Nanobody variants against a halobacterial cyclophilin-like protein

The nanobody covers a patch of strands and loops on a cyclophilin TM1367-like domain-containing protein from Halobacteria. The strands present tryptophan and tyrosine rings among charged side chains, while the loops add proline, alanines and glutamates.

Target sequence: MSDLRVTVADRDLEAEWTDDAPETRAALEAALPVAGEATRWGDELYFDLELDAPLENAREAVPEGAIAYWPAGGKLCLFWGPTPASEDGEPRAAAPVTVVGRVTDTEPLDELDGEARVRLENDRQ

Starting nanobody: QLQLVESGGGLVQAGGSMRLSCAASRNIGIFTLGWHRQAPGKQRELVAKIDWRGTDYADSVKGRFTISRDNTKNTVYLQMNSLKVEDTAVYYCAAEFAFFGETYWGQGTQVTVSS

Here is the predicted structure of the unmutated complex.
């Protein structure tokens, strides 16, 4: 019973939309399913994705499990722990991003080594 | 938007040591940092780099050179030991922002190793 399924390599994760990024959510939801070969940057994975969406309630410090869009770079991002940008061990983007969703349990990502293919798809029934 | 200024180069005898510094105009934590060198008539080559995963070195300098950084001082270093005449080159500091593939370069500092 989740809004989204996020597949990272061979791992399936459940995720939920946030309330505070409606234009980004609408753009991403209309594009689903999306997938890419994601680059690793600390406890972050990101891949190229073109969405017609503005920054919405943009922030650098993000919650654990954040699914975020970086409009200037055209990147969809998944965070679950510290990144090279972190100041106090918190998940942190290199630039302001729009958080649009959240993976509810990030534990399966703790053992992930390196780059991975990431896929997001609608999981509502 | 990122300025890099190298220092510490000069003349050194073979077998000697030298430490290069590169001061950055802003926070370097989000960049991959590196040293490159260009000898006369040759292409610029990567010497060493440091990022969130660790360090990497060209085969020709392994065991002799060490890259390090101090994020609180926005400075990256290259410690060069057991210098050889073939290490003579202009050494450049570089910072790469991985998300866009942009590379920022310093002006370079000359290292001359005499026999």
């Amino acid at each position: 019973m989740s809004d989204l399924r996020v597949t990272v390599a061979d791992r399936d994760l459940e995720a939920e939309w946030t309330d505070d990024a409606p234009e980004t959510r609408a753009a991403l939801e209309a594009a689903l399913p999306v997938a890419g070969e994601a680059t690793r940057w600390g406890d972050e994975l990101y891949f190229d994705l073109e969405l017609d969406a503005p920054l919405e309630n943009a922030r650098e410090a993000v919650p654990e499990g954040a699914i975020a869009y970086w409009p200037a770079g055209g990147k969809l991002c998944l965070f679950w722990g510290p990144t090279p940008a972190s100041e106090d061990g918190e998940p942190r983007a290199a630039a302001p991003v729009t958080v649009v969703g959240r993976v509810t349990d990030t534990e399966p990502l703790d053992e992930l080594d390196g780059e991975a293919r990431v896929r997001l798809e609608n999981d509502r029934q | 938007q990122l300025q890099l200024v190298e220092s510490g180069g000069g003349l050194v005898q073979a077998g000697g040591s030298m430490r290069l510094s590169c001061a950055a105009s802003r926070n370097i934590g989000i960049f991959t940092l590196g040293w490159h060198r260009q000898a006369p008539g040759k292409q610029r080559e990567l010497v060493a780099k440091i990022d969130w995963r660790g360090t990497d070195y060209a085969d020709s300098v392994k065991g002799r050179f060490t890259i390090s950084r101090d994020n609180t001082k926005n400075t990256v270093y290259l410690q060069m030991n057991s210098l050889k005449v073939e290490d003579t080159a202009v050494y450049y500091c570089a910072a790469e922002f991985a998300f866009f593939g942009e590379t920022y370069w310093g002006q370079g500092t000359q290292v001359t190793v005499s026999s």

All structures and binding effects here are computed predictions, not measurements. Numbering runs sequentially along each chain rather than following an antibody scheme. Each mutant is made from the parent sequence, meaning the best design so far.

1. G29R and R53D change the binder's CDR1 and CDR2 loops, where G29 grazes target P84 and R53 forms a salt bridge with target E115. The prediction: a far worse binder. No reliable pose emerges. An aspartate could repel E115, but its effect cannot be separated from the new arginine's.

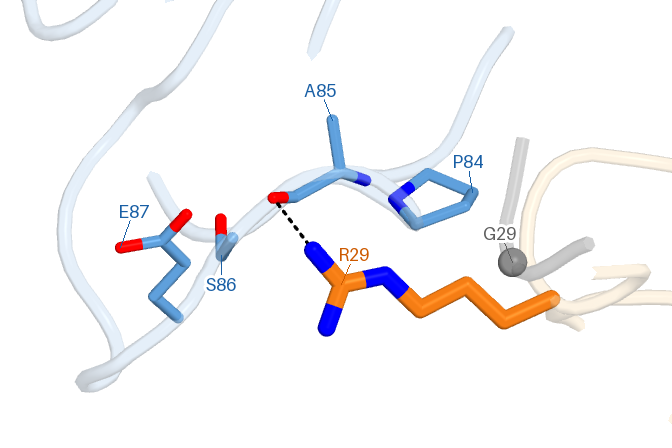
G29R beside target P84, A85, S86 and E87, with the old side chain gray, the new one orange and target residues blue. Only one of the repeated predictions is pictured each time, with dashes for its possible hydrogen bonds; only those that persist from model to model count as bonds in the text.

2. I30T alters a CDR1 isoleucine that rests against target W41 and A85. This mutant should bind far less avidly than the parent sequence. Its placement is uncertain; threonine keeps the branching but is probably too small and polar for this hydrophobic spot.

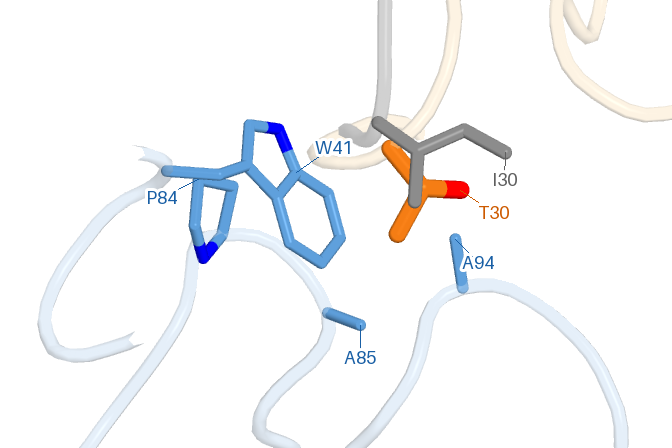
I30T with target W41, P84, A85 and A94.

3. W52F and F99Y exchange aromatic rings. W52 in CDR2 lies against target R40, W41, G42 and P84, and F99 in CDR3 against target W41, Y46, W70 and A94. Predicted affinity sinks far below that of the parent sequence. There is no dependable pose to inspect, and either mutation could be responsible.

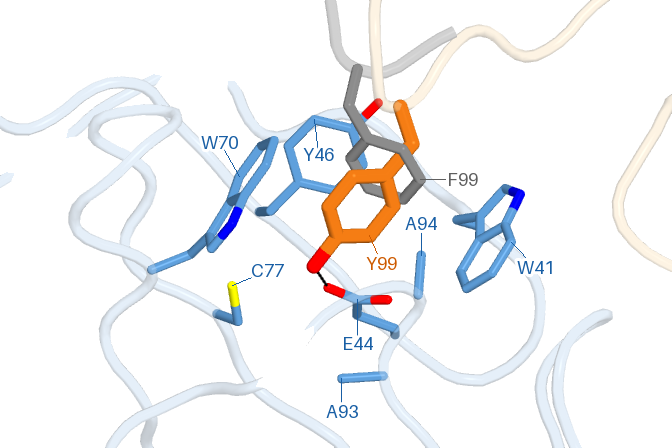
F99Y among target W41, E44, Y46, W70 and A94.

4. G29K puts a long side chain on the glycine that skims target P84. Modelled binding gets better, and K29 is carried forward. The lysine hydrogen-bonds to the backbone of target S86. That bond may help, or replacing glycine may simply steady CDR1.

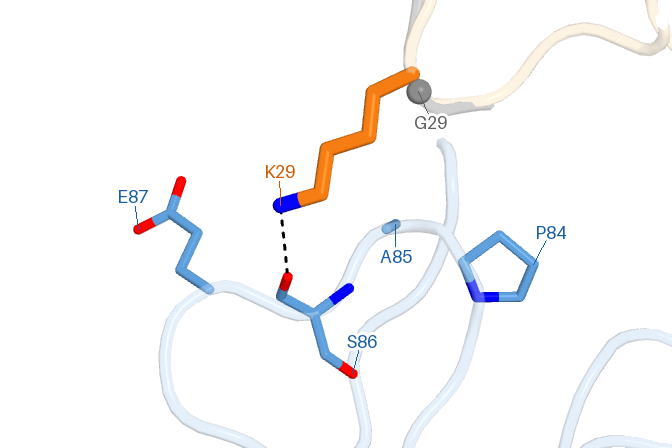
G29K beside target P84, A85, S86 and E87.

5. W52K and F99M replace the tryptophan over target R40, W41, G42 and P84 and the phenylalanine against target W41, Y46, W70 and A94. The target is expected to find this a much looser partner. No convincing complex forms, plausibly because flexible chains substitute poorly for flat rings, though their separate costs are unknown.

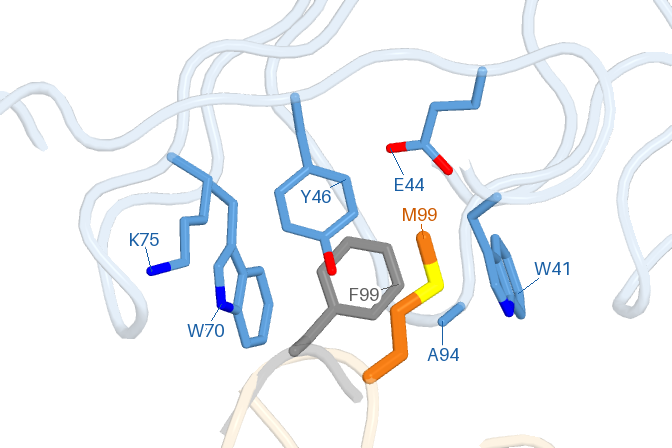
F99M among target W41, Y46, W70 and A94.

6. A98P and F99Y change neighbours in CDR3, where A98 brushes target Y46 and F99 meets target W41, Y46, W70 and A94. The prediction: a better binder, so both join the parent sequence. P98 sits against target W41 and A94. Y99 hydrogen-bonds to target E44 and the A94 backbone, and also contacts Y46, W70 and K75. Binder I30 gains target A94, while binder F100 trades target W70 for Y46. Proline may stiffen the loop while the hydroxyl satisfies polar groups beside the target's rings, but neither mutation is tested alone.

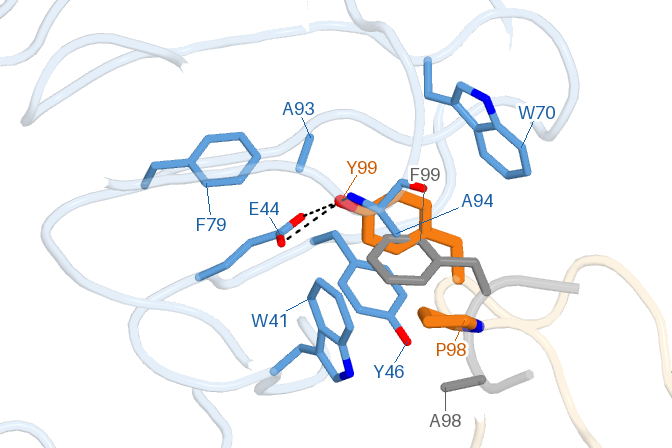
A98P and F99Y with target W41, E44, Y46, W70 and A94.

7. P98F removes the proline lying against target W41 and A94. This mutant should bind less avidly than the parent sequence. F98 reaches target W41 and Y46, but binder I30, F97 and Y99 lose target A94, W70 and K75, respectively. Although binder F100 regains W70, the larger ring seems to unsettle its neighbours.

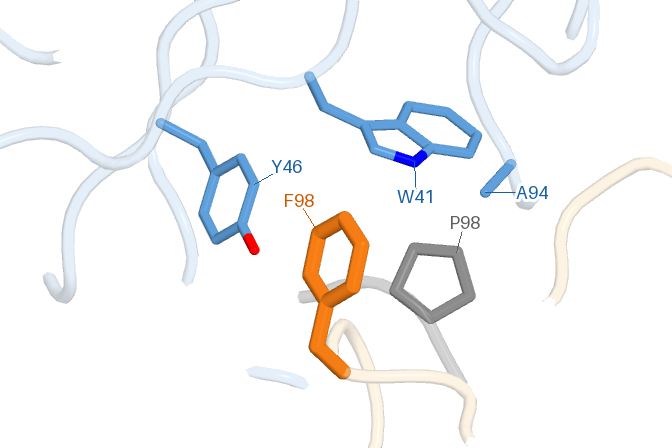
P98F with target W41, Y46 and A94.

8. W52F, now alone, shrinks the ring covering target R40, W41, G42 and P84. Computed affinity drops far below that of the parent sequence. F52 loses R40 and keeps the rest, suggesting that the full breadth of the indole matters. This mutation could also account for mutant 3.

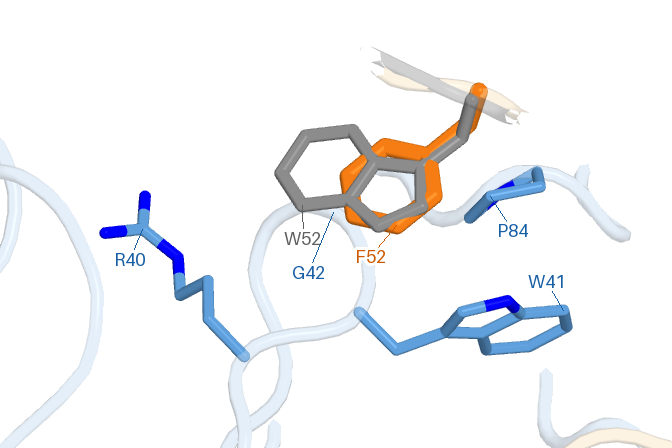
W52F against target R40, W41, G42 and P84.

9. Y99I removes the tyrosine that hydrogen-bonds to target E44 and the A94 backbone. Predicted binding gets worse. Isoleucine still touches target Y46, W70 and K75, but makes neither bond, and binder P98 loses target A94. Hydrophobic contact apparently does only part of the tyrosine's job.

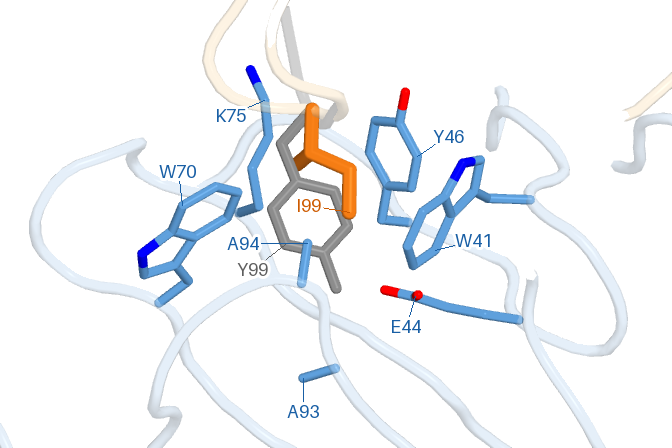
Y99I among target E44, Y46, W70, K75 and A94.

10. K29R and W52D replace the lysine bonded to target S86 and the tryptophan spanning target R40, W41, G42 and P84. The target should find this a far looser partner. The binder cannot be placed with confidence. Given mutant 8, a small acid at 52 is the likelier cause, though R29 may contribute.

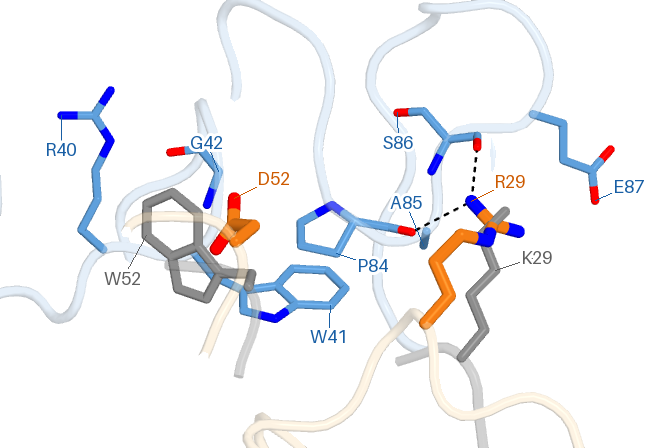
W52D and K29R with target R40, W41, G42, P84 and S86.

11. F100T trims a CDR3 ring that now leans on target T39 and Y46. The prediction: a better binder, and T100 is kept. Threonine contacts target W70, while binder P98 loses target A94. A smaller residue may fit more easily, but the contacts do not really explain the gain.

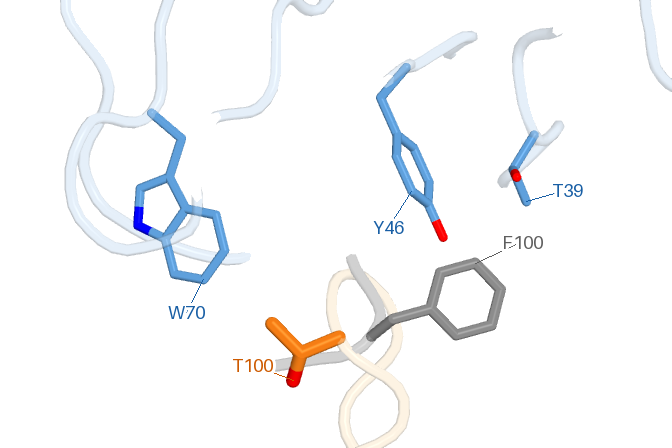
F100T with target T39, Y46 and W70.

12. K29S and F97V shorten the lysine bonded to target S86 and a CDR3 ring resting on target W70 and A94. This mutant should bind less avidly than the parent sequence. S29 only grazes target P84, and V97 has no lasting contact. Binder P98 regains target A94, and the backbone hydrogen bond to target Y46 passes from binder P98 to Y99. Lost ring packing is a plausible cause, though it is not isolated.

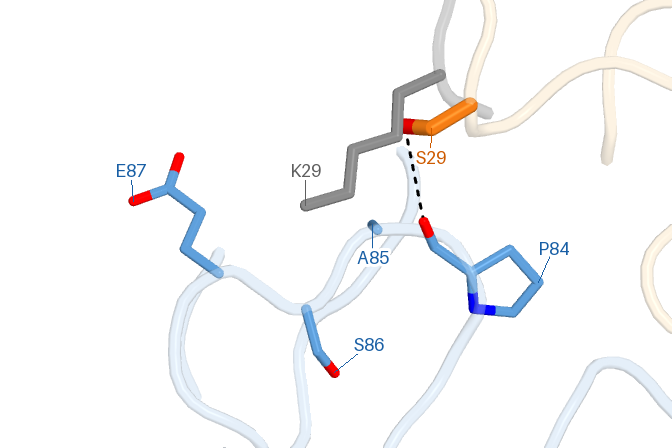
K29S beside target P84, A85, S86 and E87.

13. K29V alone replaces the lysine that reaches the backbone of target S86. Predicted affinity stays about level with that of the parent sequence, which keeps K29. Valine merely brushes target P84, so the hydrogen bond looks dispensable. The gain in mutant 4 may owe more to replacing a flexible glycine.

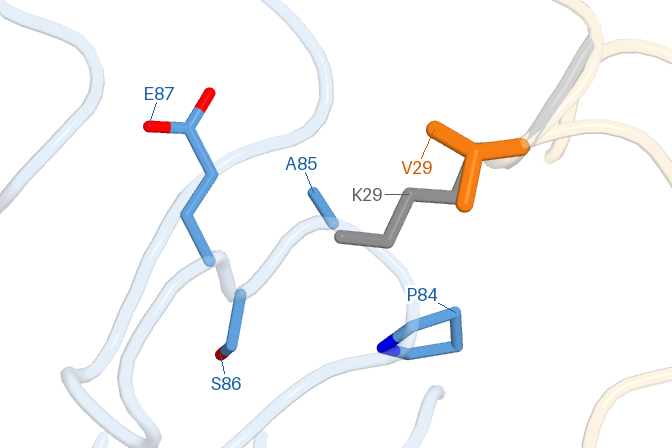
K29V beside target P84, A85, S86 and E87.

14. W52V puts a small branched residue where the indole covers target R40, W41, G42 and P84. Modelled binding gets much worse. Only the P84 contact survives; valine is presumably too short to bridge from that loop to the strand carrying W41.

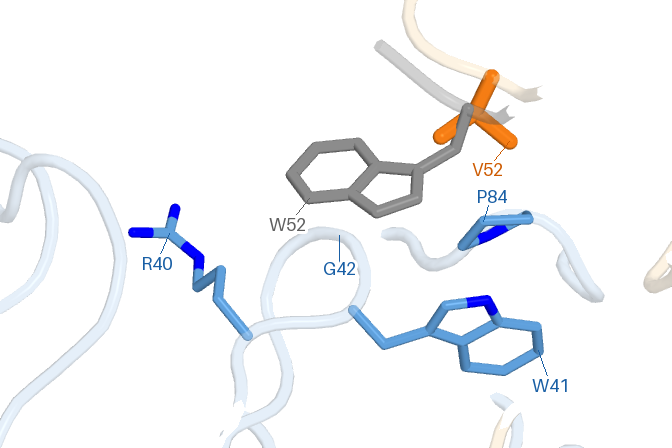
W52V with target R40, W41, G42 and P84.

15. P98H replaces the proline that touches target W41 and hydrogen-bonds through its backbone to target Y46. The target is expected to find this a much looser partner. Histidine keeps both interactions and adds packing against Y46, but binder I30 loses target A85 and binder Y99 loses its bond to target A94. As with phenylalanine, extra bulk or lost rigidity seems to cost contacts elsewhere.

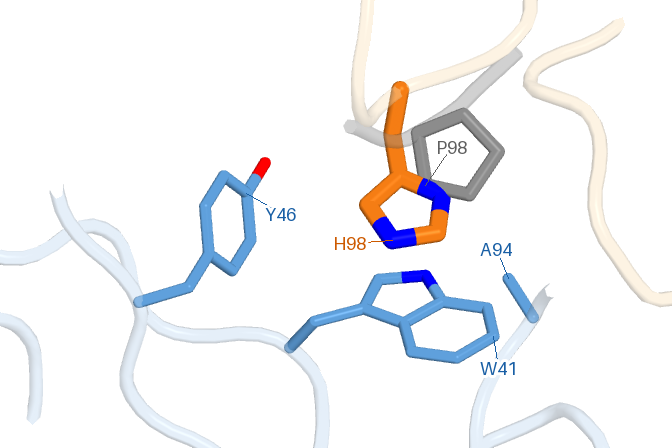
P98H with target W41, Y46 and A94.

16. I30F enlarges the isoleucine nestled among target W41, A85 and A94. The prediction: a worse binder. Phenylalanine keeps those partners and adds target P84, so the contacts alone do not explain the loss. The ring may crowd a space better shaped for isoleucine.

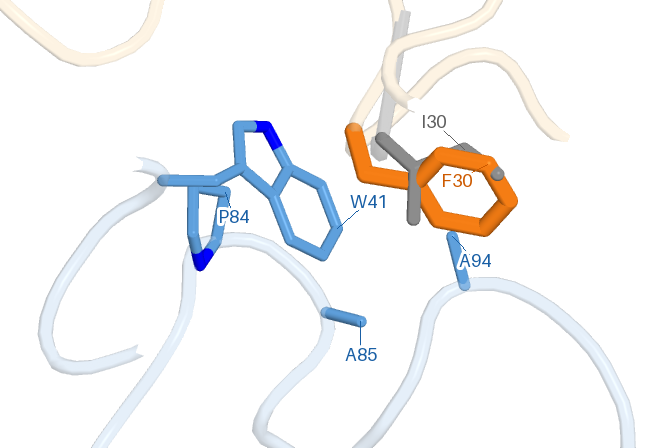
I30F with target W41, P84, A85 and A94.

17. Y99R and T100E introduce charges where Y99 bonds to target E44 and A94 and T100 touches target W70. This mutant should bind far less avidly than the parent sequence. R99 forms a salt bridge with target E44 and lies against Y46 and W70, while E100 pairs with target K75 but sits near the like-charged D48. The bond to A94 goes, as does binder P98's bond to target Y46. These losses, repulsion and the cost of desolvating charges probably outweigh the salt bridges.

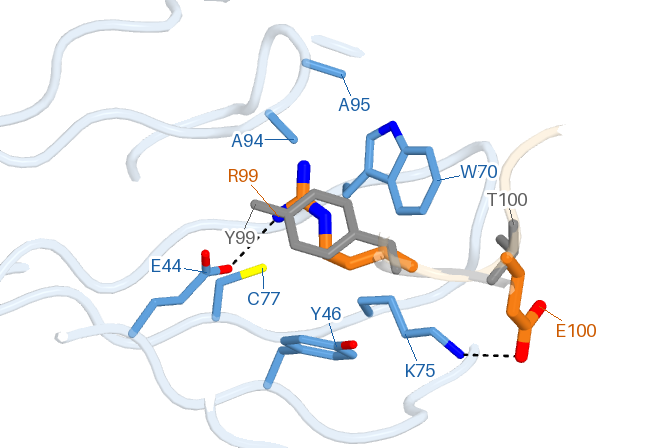
Y99R and T100E with target E44, Y46, W70, K75 and A94.

18. I30Y puts a phenol where isoleucine meets target W41, A85 and A94. Computed affinity falls far below that of the parent sequence. Tyrosine touches the same residues as phenylalanine did, including target P84, so its hydroxyl may worsen the crowding or lack a polar partner.

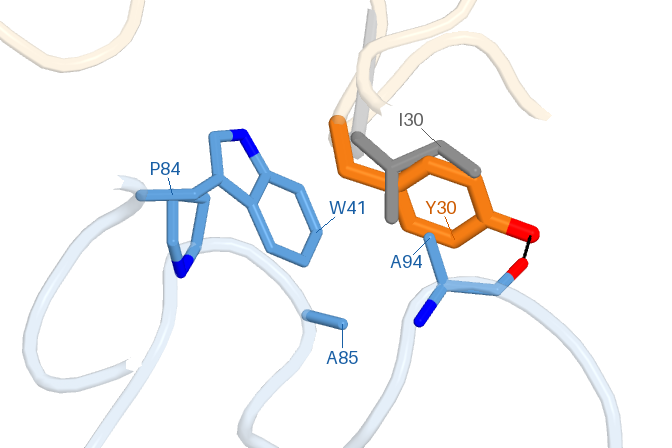
I30Y with target W41, P84, A85 and A94.

The best design in the series is mutant 11, carrying G29K, A98P, F99Y and F100T. It is predicted to bind far better than the starting nanobody, and its interface is modelled with confidence.

Final sequence: QLQLVESGGGLVQAGGSMRLSCAASRNIKIFTLGWHRQAPGKQRELVAKIDWRGTDYADSVKGRFTISRDNTKNTVYLQMNSLKVEDTAVYYCAAEFPYTGETYWGQGTQVTVSS

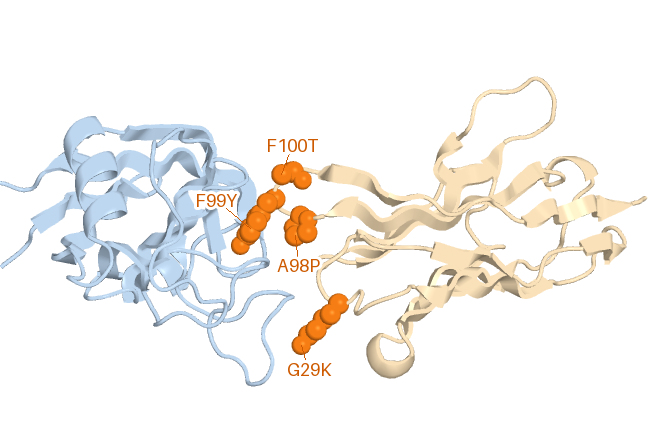
The whole final complex, with the target pale blue, the binder pale orange and side chains that differ from the start as orange spheres.

Against this target, the predictions favor a binder fitted closely around target W41, Y46 and W70. Binder position 52 wants a broad tryptophan reaching from target R40 to P84, and position 30 a compact hydrophobic isoleucine. In CDR3 they favor proline at 98, a tyrosine at 99 that both packs and hydrogen-bonds to target E44 and A94, and threonine over phenylalanine at 100. Lysine and valine serve about equally at 29. Binder F97 and R53 seem worth keeping, although neither is changed alone. The things to avoid are smaller residues at 52, rings or polar groups at 30, aromatic side chains at 98, and paired charges at 99 and 100, even when they offer salt bridges.